# Fitting a nanobody to an excisionase-family protein

A surface that mixes leucines with exposed backbone poses a double problem: a binder has to cover the hydrocarbon without burying polar groups that lack a partner. Such was the site on this target, an excisionase-family DNA binding domain-containing protein from Acidimicrobiaceae. All structures were predictions, and every effect on binding was judged by computation rather than measured.

Target: MPKDTNTTKYLLSVEEAAILLGIDRSTAYRSITDGTFPVRVLTIGRRKKVSRAALMRVLNGETPAVAS

Starting nanobody: QVQLVESGGGVVQPGRSLRLSCAASGSNFNDLIMGWYRQAPGKQRELVASIVPKGVYINYADSVKGRFTISRDNSKNTMYLQMNSLKPEDTAVYYCYAGAIFRDKYNPNAPNNYWGQGTQVTVSS

In silico complex, binder last:
């Protein structure tokens, strides 16, 4: 069994993130390409991932500091 | 610019209900995560509930689960908070907030979270 058996996931796929944000998958990918996606996107190999913690802050309505 | 106008606050006895409304304007409502925060005197502002555009993901603070229900009507650009079984500990100023899901393409550091002026809810005998 994989060592991460507690179902806690630190990184999410773009599709998983889109589902949680309530947006279409195509919209999510377009926003990544346009630089408008709400959280940092990591590239690991050829896959794109997002931090679950960062996404949860957005989902919970927490306001990240906005740098001017 | 997003403008948020709350309504529905008031003074009620414990065990009663109130419904808060938040009308949003100035942006595409379907690109907004909407929610309610509250702040009691001397305490930090805390998340009460939030809801994503399609309503697929809803968050509640543990202290309000089972008593409060958040909803949104995208055709009216309005979010609601139904507050049942109110307790004195629910006394606070309730703030509507909206978070733009997408950052501004040309100014990604522009403010993307918006707050209403707040509406007072007082639960007292």
């Amino acid at each position: 069994m994989p060592k991460d058996t507690n179902t806690t996931k630190y990184l999410l796929s773009v599709e998983e993130a889109a589902i949680l944000l309530g947006i279409d998958r195509s919209t999510a990918y377009r926003s990544i390409t346009d630089g408008t996606f709400p959280v940092r996107v990591l590239t690991i190999g050829r896959r794109k991932k997002v931090s679950r913690a960062a996404l949860m802050r957005v989902l919970n309505g927490e306001t990240p500091a906005v740098a001017s | 610019q997003v403008q948020l106008v709350e309504s529905g606050g008031g003074v009620v006895q414990p065990g009663r209900s109130l419904r808060l409304s938040c009308a949003a304007s100035g942006s595409n409502f379907n690109d907004l995560i909407m929610g309610w925060y509250r702040q009691a005197p001397g305490k930090q502002r805390e998340l009460v509930a939030s809801i994503v555009p399609k309503g697929v993901y809803i968050n509640y603070a543990d202290s309000v689960k089972g008593r409060f229900t958040i909803s949104r009507d995208n055709s009216k650009n309005t979010m609601y908070l139904q507050m049942n079984s109110l307790k004195p500990e629910d006394t606070a100023v309730y703030y509507c907030y909206a978070g733009a899901i997408f950052r501004d393409k040309y100014n990604p550091n522009a403010p993307n979270n918006y707050w209403g002026q707040g509406t007072q809810v007082t639960v007292s005998s």

Numbering runs sequentially along each chain, not by an antibody scheme. Each design was compared with the parent, the best sequence up to that point.

## I to L at position 33, S to Y at 50, K to Y at 54, R to Q at 103

Binder I33 lay against target V58 and L59, and binder S50 hydrogen-bonded to that leucine's backbone. The binder's K54 formed a salt bridge with target D24, while its R103 held target T36. Replacing all four was predicted to impair binding severely. No reliable complex emerged, and the cause could not be narrowed down.

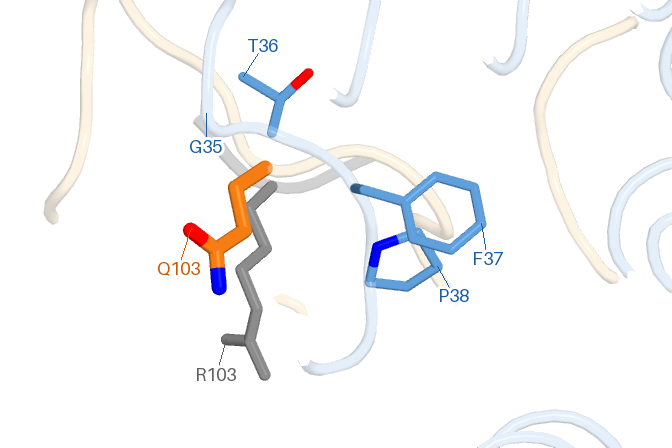
R to Q at position 103 near target G35 to P38, with the old side chain gray, the new one orange and the target blue. The close-ups each come from a single predicted structure, whose polar contacts are dashed; only those that persist from model to model count as bonds in the text.

## S to E at position 50, V to N at 56, Y to R at 57, N to S at 59

In the binder, S50 bonded to target L59, V56 grazed target I19, Y57 covered target L20 and L59, and N59 bonded to target N60. This CDR2 variant underperformed in silico. Its placement was uncertain; new charges beside leucines may have been costly.

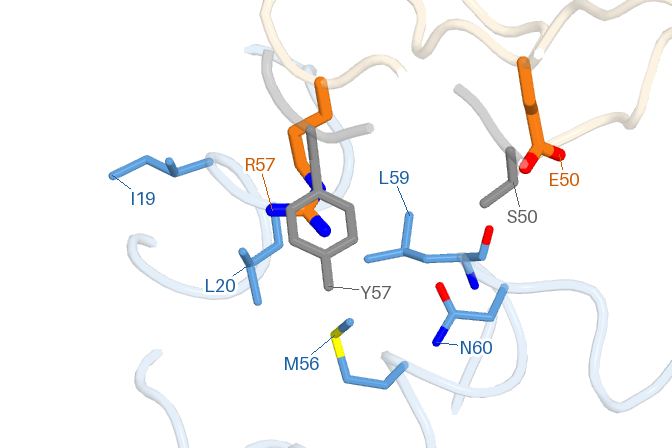
Y to R at position 57 and S to E at 50, near target L20, L59 and N60.

## V to Y at position 52, Y to I at 57, Y to M at 97, I to V at 101

Binder V52 and I101 shared target L21, with binder Y57 on the neighboring leucines and Y97 on target G61. The predicted loss of binding was large, and no convincing pose remained. Resizing several packed side chains together probably spoiled the fit.

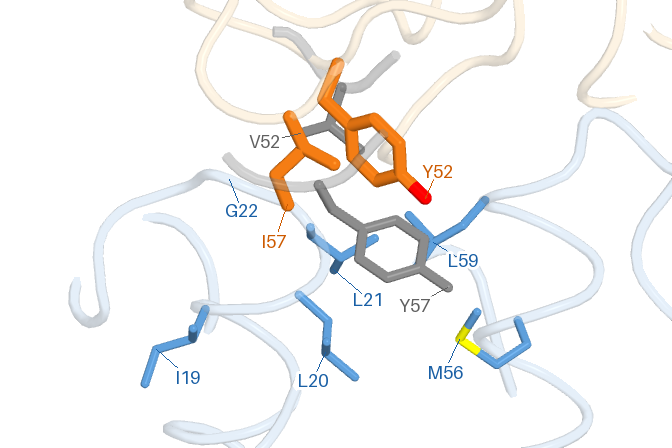
V to Y at position 52 and Y to I at 57, near target L20, L21 and L59.

## F to Q at position 102

The ring of binder F102 rested on target I23, T27 and S31. Glutamine underperformed badly in silico and left the docking unresolved. An amide was presumably a poor cover for the isoleucine and the threonine's methyl group.

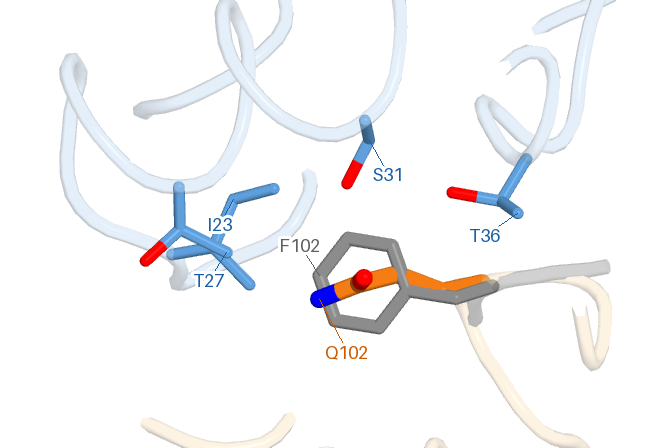
F to Q at position 102 beside target I23, T27, S31 and T36.

## R to T at position 103

Binder R103 leaned on target T36, and their backbones shared a hydrogen bond. Threonine was predicted to impair binding, with no dependable pose. It could still offer the same backbone groups, so arginine's reach or its influence on loop shape likely mattered.

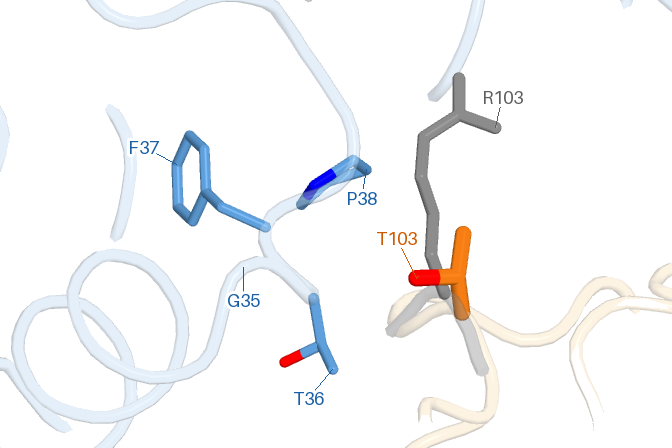
R to T at position 103 beside target G35, T36, F37 and P38.

## G to R at position 99

Binder G99, in CDR3, had no lasting contact with the target. Arginine outperformed it in silico and was carried forward. The new side chain reached target V58, while binder Y57 traded packing on target L20 for a hydrogen bond to target N60. Arginine's hydrocarbon stem plausibly filled space that glycine left empty.

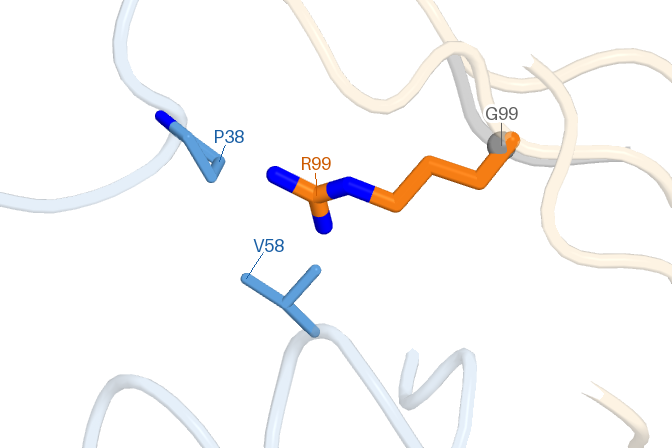
G to R at position 99 near target P38 and V58.

## R to S at position 99, D to A at 104

Binder R99 now sat on target V58, and binder D104 only brushed target T36. Shortening both was predicted to impair binding sharply, and no trustworthy complex formed. Lost packing may have contributed, but glycine at 99 had allowed docking, so the aspartate may also have supported the loop.

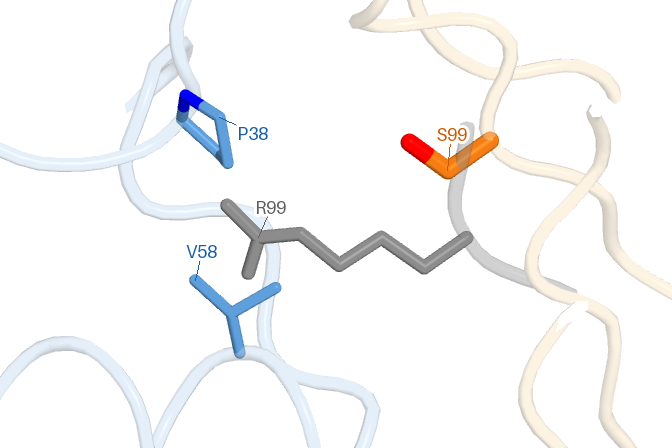
R to S at position 99 near target P38 and V58.

## V to I at position 56

Binder V56 skimmed target I19, L20 and G22. Isoleucine left predicted binding essentially unchanged, and the parent stayed. It just reached target I19, apparently burying too little to matter.

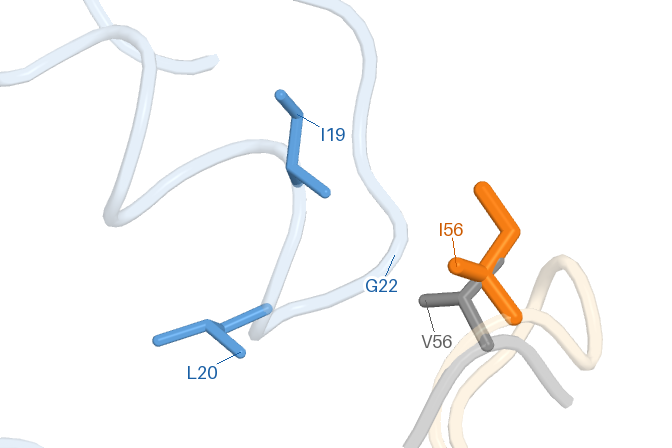
V to I at position 56 beside target I19, L20 and G22.

## F to L at position 102

Binder F102 still covered target I23, T27 and S31. Leucine performed about equally in silico and was not adopted. It settled on target S31 and T36 as binder I101 shifted from target P38 to I23, and the salt bridge to target D24 disappeared. Set beside glutamine, this suggested that nonpolar character mattered more than aromaticity.

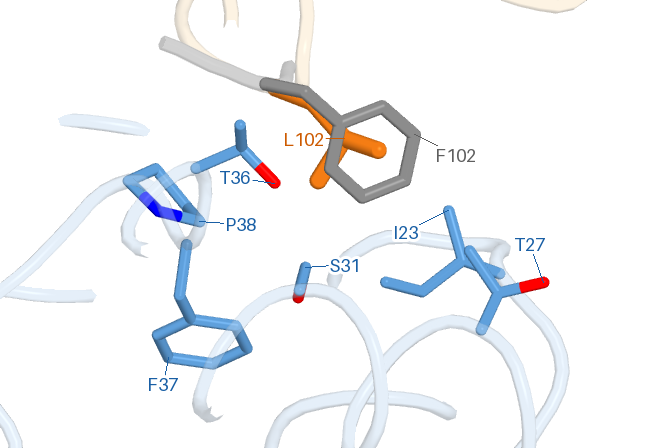
F to L at position 102 among target I23, T27, S31 and T36.

## D to Y at position 31, V to S at 52, V to I at 56, I to V at 101

Binder D31 had no regular partner. The binder's V52 touched target L21, its V56 skirted target I19, and its I101 met target P38. Together these replacements were predicted to improve binding, and all entered the parent.

Binder Y31 now covered target I23, I56 pressed on target I19, and V101 kept target P38. As binder S52 drew back, its neighbor P53 took over target L21. Broader nonpolar coverage may have outweighed losing the salt bridge to target D24 and one hydrogen bond to target N60, though no single replacement could be credited.

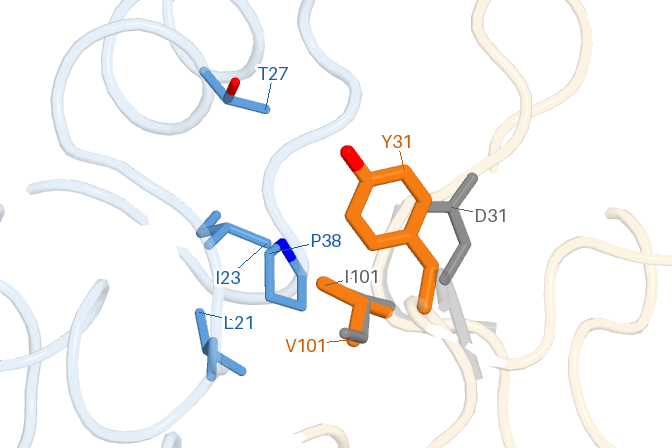
I to V at position 101 and D to Y at 31, near target L21, I23, T27 and P38.

## P to W at position 53, V to T at 101, F to H at 102, K to T at 105

Binder P53 and V101 contacted target L21 and P38, respectively. Binder F102 spanned target I23 to T36, and binder K105 also met that threonine. The design underperformed by a wide margin in silico, without a credible pose. Added polarity in CDR3 or tryptophan's bulk could have been responsible.

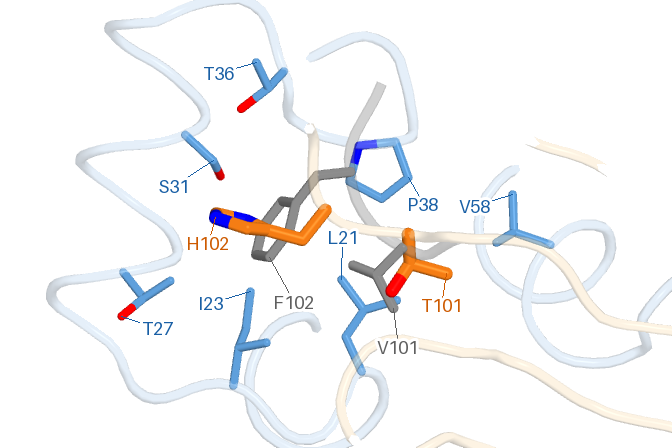
F to H at position 102 and V to T at 101, overlaid on the parent's pose near target L21, I23 and P38.

## I to T at position 33, Y to D at 57, N to Y at 59, F to Y at 102

Binder I33, Y57 and N59 collectively covered target M56 and V58 to N60, while binder F102 occupied the patch around target I23. Predicted binding fell steeply, and the complex was poorly defined. Three replacements brought polar groups to largely nonpolar contacts, a likely penalty.

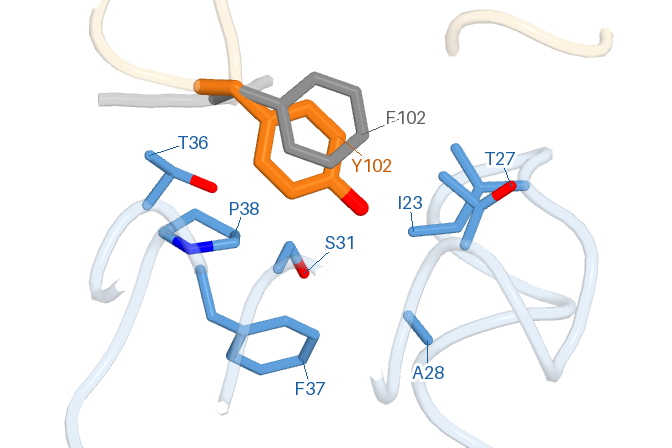
F to Y at position 102, overlaid on the parent's pose near target I23, T27, S31 and T36.

## P to L at position 53, Y to R at 57, F to W at 102, D to N at 104

Binder P53 lay on target L21, and binder Y57 on target M56, L59 and N60. The binder's F102 and, faintly, D104 met target T36. These replacements were predicted to impair binding heavily. With no firm pose to inspect, crowding at 102 and charge at 57 remained only possible explanations.

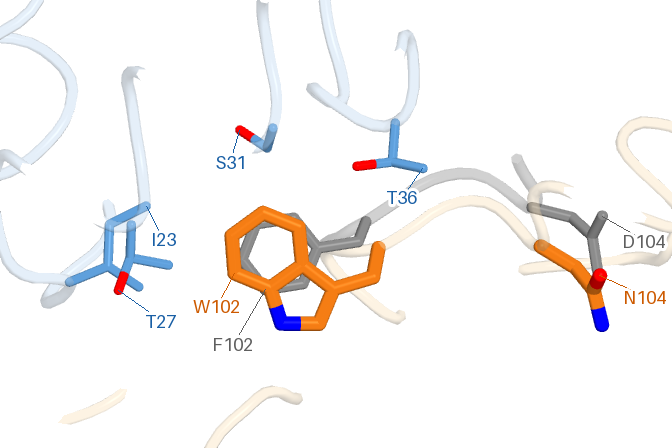
F to W at position 102 and D to N at 104, near target I23, T27, S31 and T36.

## A to S at position 100, A to P at 110

Neither binder alanine consistently touched the target. The pair of replacements outperformed the parent in silico, and both were kept. Binder S100 remained out of contact, and P110 just grazed target P38 and V58. Elsewhere, binder Y37, L47 and S50 made new or rearranged contacts with target N60. Proline may have stiffened CDR3, but the direct contacts explained little.

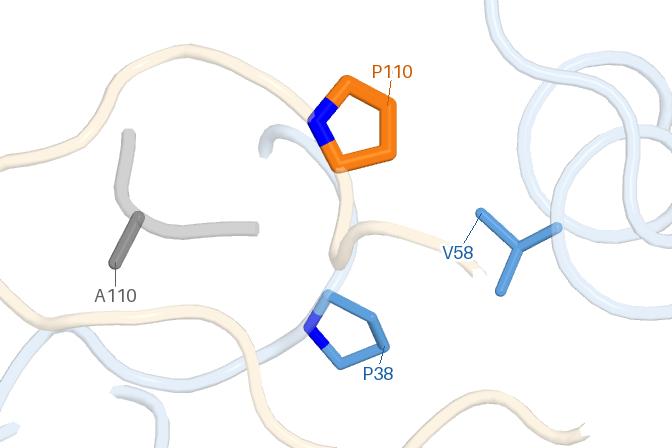
A to P at position 110 near target P38 and V58, with the preceding binder overlaid on the new pose.

## V to L at position 101, R to G at 103

Binder V101 touched target L21, while binder R103 by now lay along target T36 to P38, bonding to the backbone from G35 to F37. In silico, the design fell far below the parent. Binder L101 reached both target L21 and P38, but G103 retained only a faint touch on target T36, and two hydrogen bonds to target N60 vanished. Losing arginine's network seemed the likelier cause.

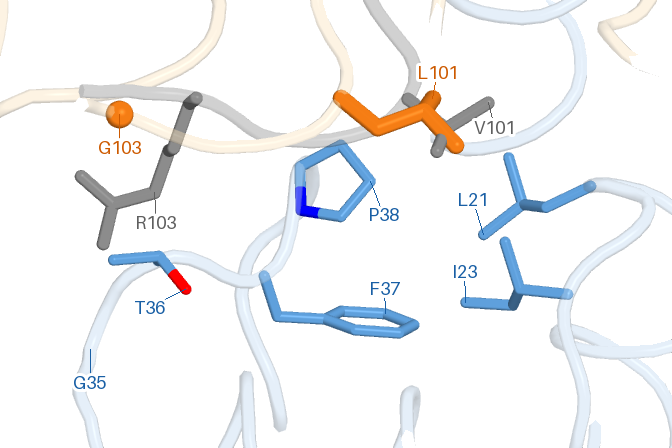
V to L at position 101 and R to G at 103, near target L21 and G35 to P38.

## N to S at position 30, Y to Q at 31, V to T at 101, R to M at 103

Binder N30 had no stable contact, Y31 covered target I23, V101 met target L21, and R103 gripped the target's G35 to P38 loop. This set was predicted to impair binding greatly. Binder Q31 left target I23, although T101 stayed on target L21. Binder M103 preserved the contacts with target T36 but, lacking a guanidinium group, made no bonds to target G35 or F37. Both losses probably contributed.

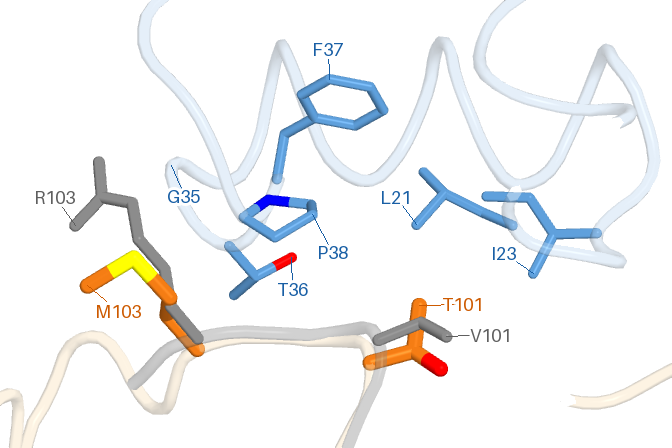
R to M at position 103 and V to T at 101, near target L21 and G35 to P38.

## What the predictions favor

The best design combined Y31, S52, I56, R99, S100, V101 and P110 in the binder. It far outperformed the starting nanobody in silico, with a confidently modelled interface.

Final nanobody: QVQLVESGGGVVQPGRSLRLSCAASGSNFNYLIMGWYRQAPGKQRELVASISPKGIYINYADSVKGRFTISRDNSKNTMYLQMNSLKPEDTAVYYCYARSVFRDKYNPNPPNNYWGQGTQVTVSS

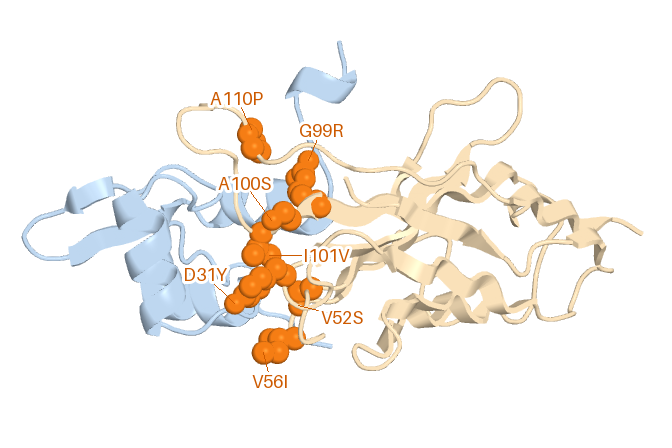
The final complex, with the target pale blue, the binder pale orange and side chains differing from the start as orange spheres.

The predictions favor nonpolar cover for the target's hydrocarbon: phenylalanine or leucine at binder position 102 near target S31, supported by binder Y31 on target I23, P53 and V101 on target L21, and I33 and Y57 on target L59. That supporting cast was never tested one residue at a time.

For exposed backbone, they favor long hydrogen-bond donors: binder R103 reaching target G35 and F37, and binder R99 reaching target V58 and E62. Around target N60 and G61, the model used neutral polar groups from binder Y37, S50, Y57, N59 and Y97. The salt bridge to target D24 appeared dispensable.

The clearest things to avoid are a polar replacement such as glutamine at 102 and the loss of arginine at 103. Charges at 50 or 57 also look risky, although they only appeared alongside other replacements.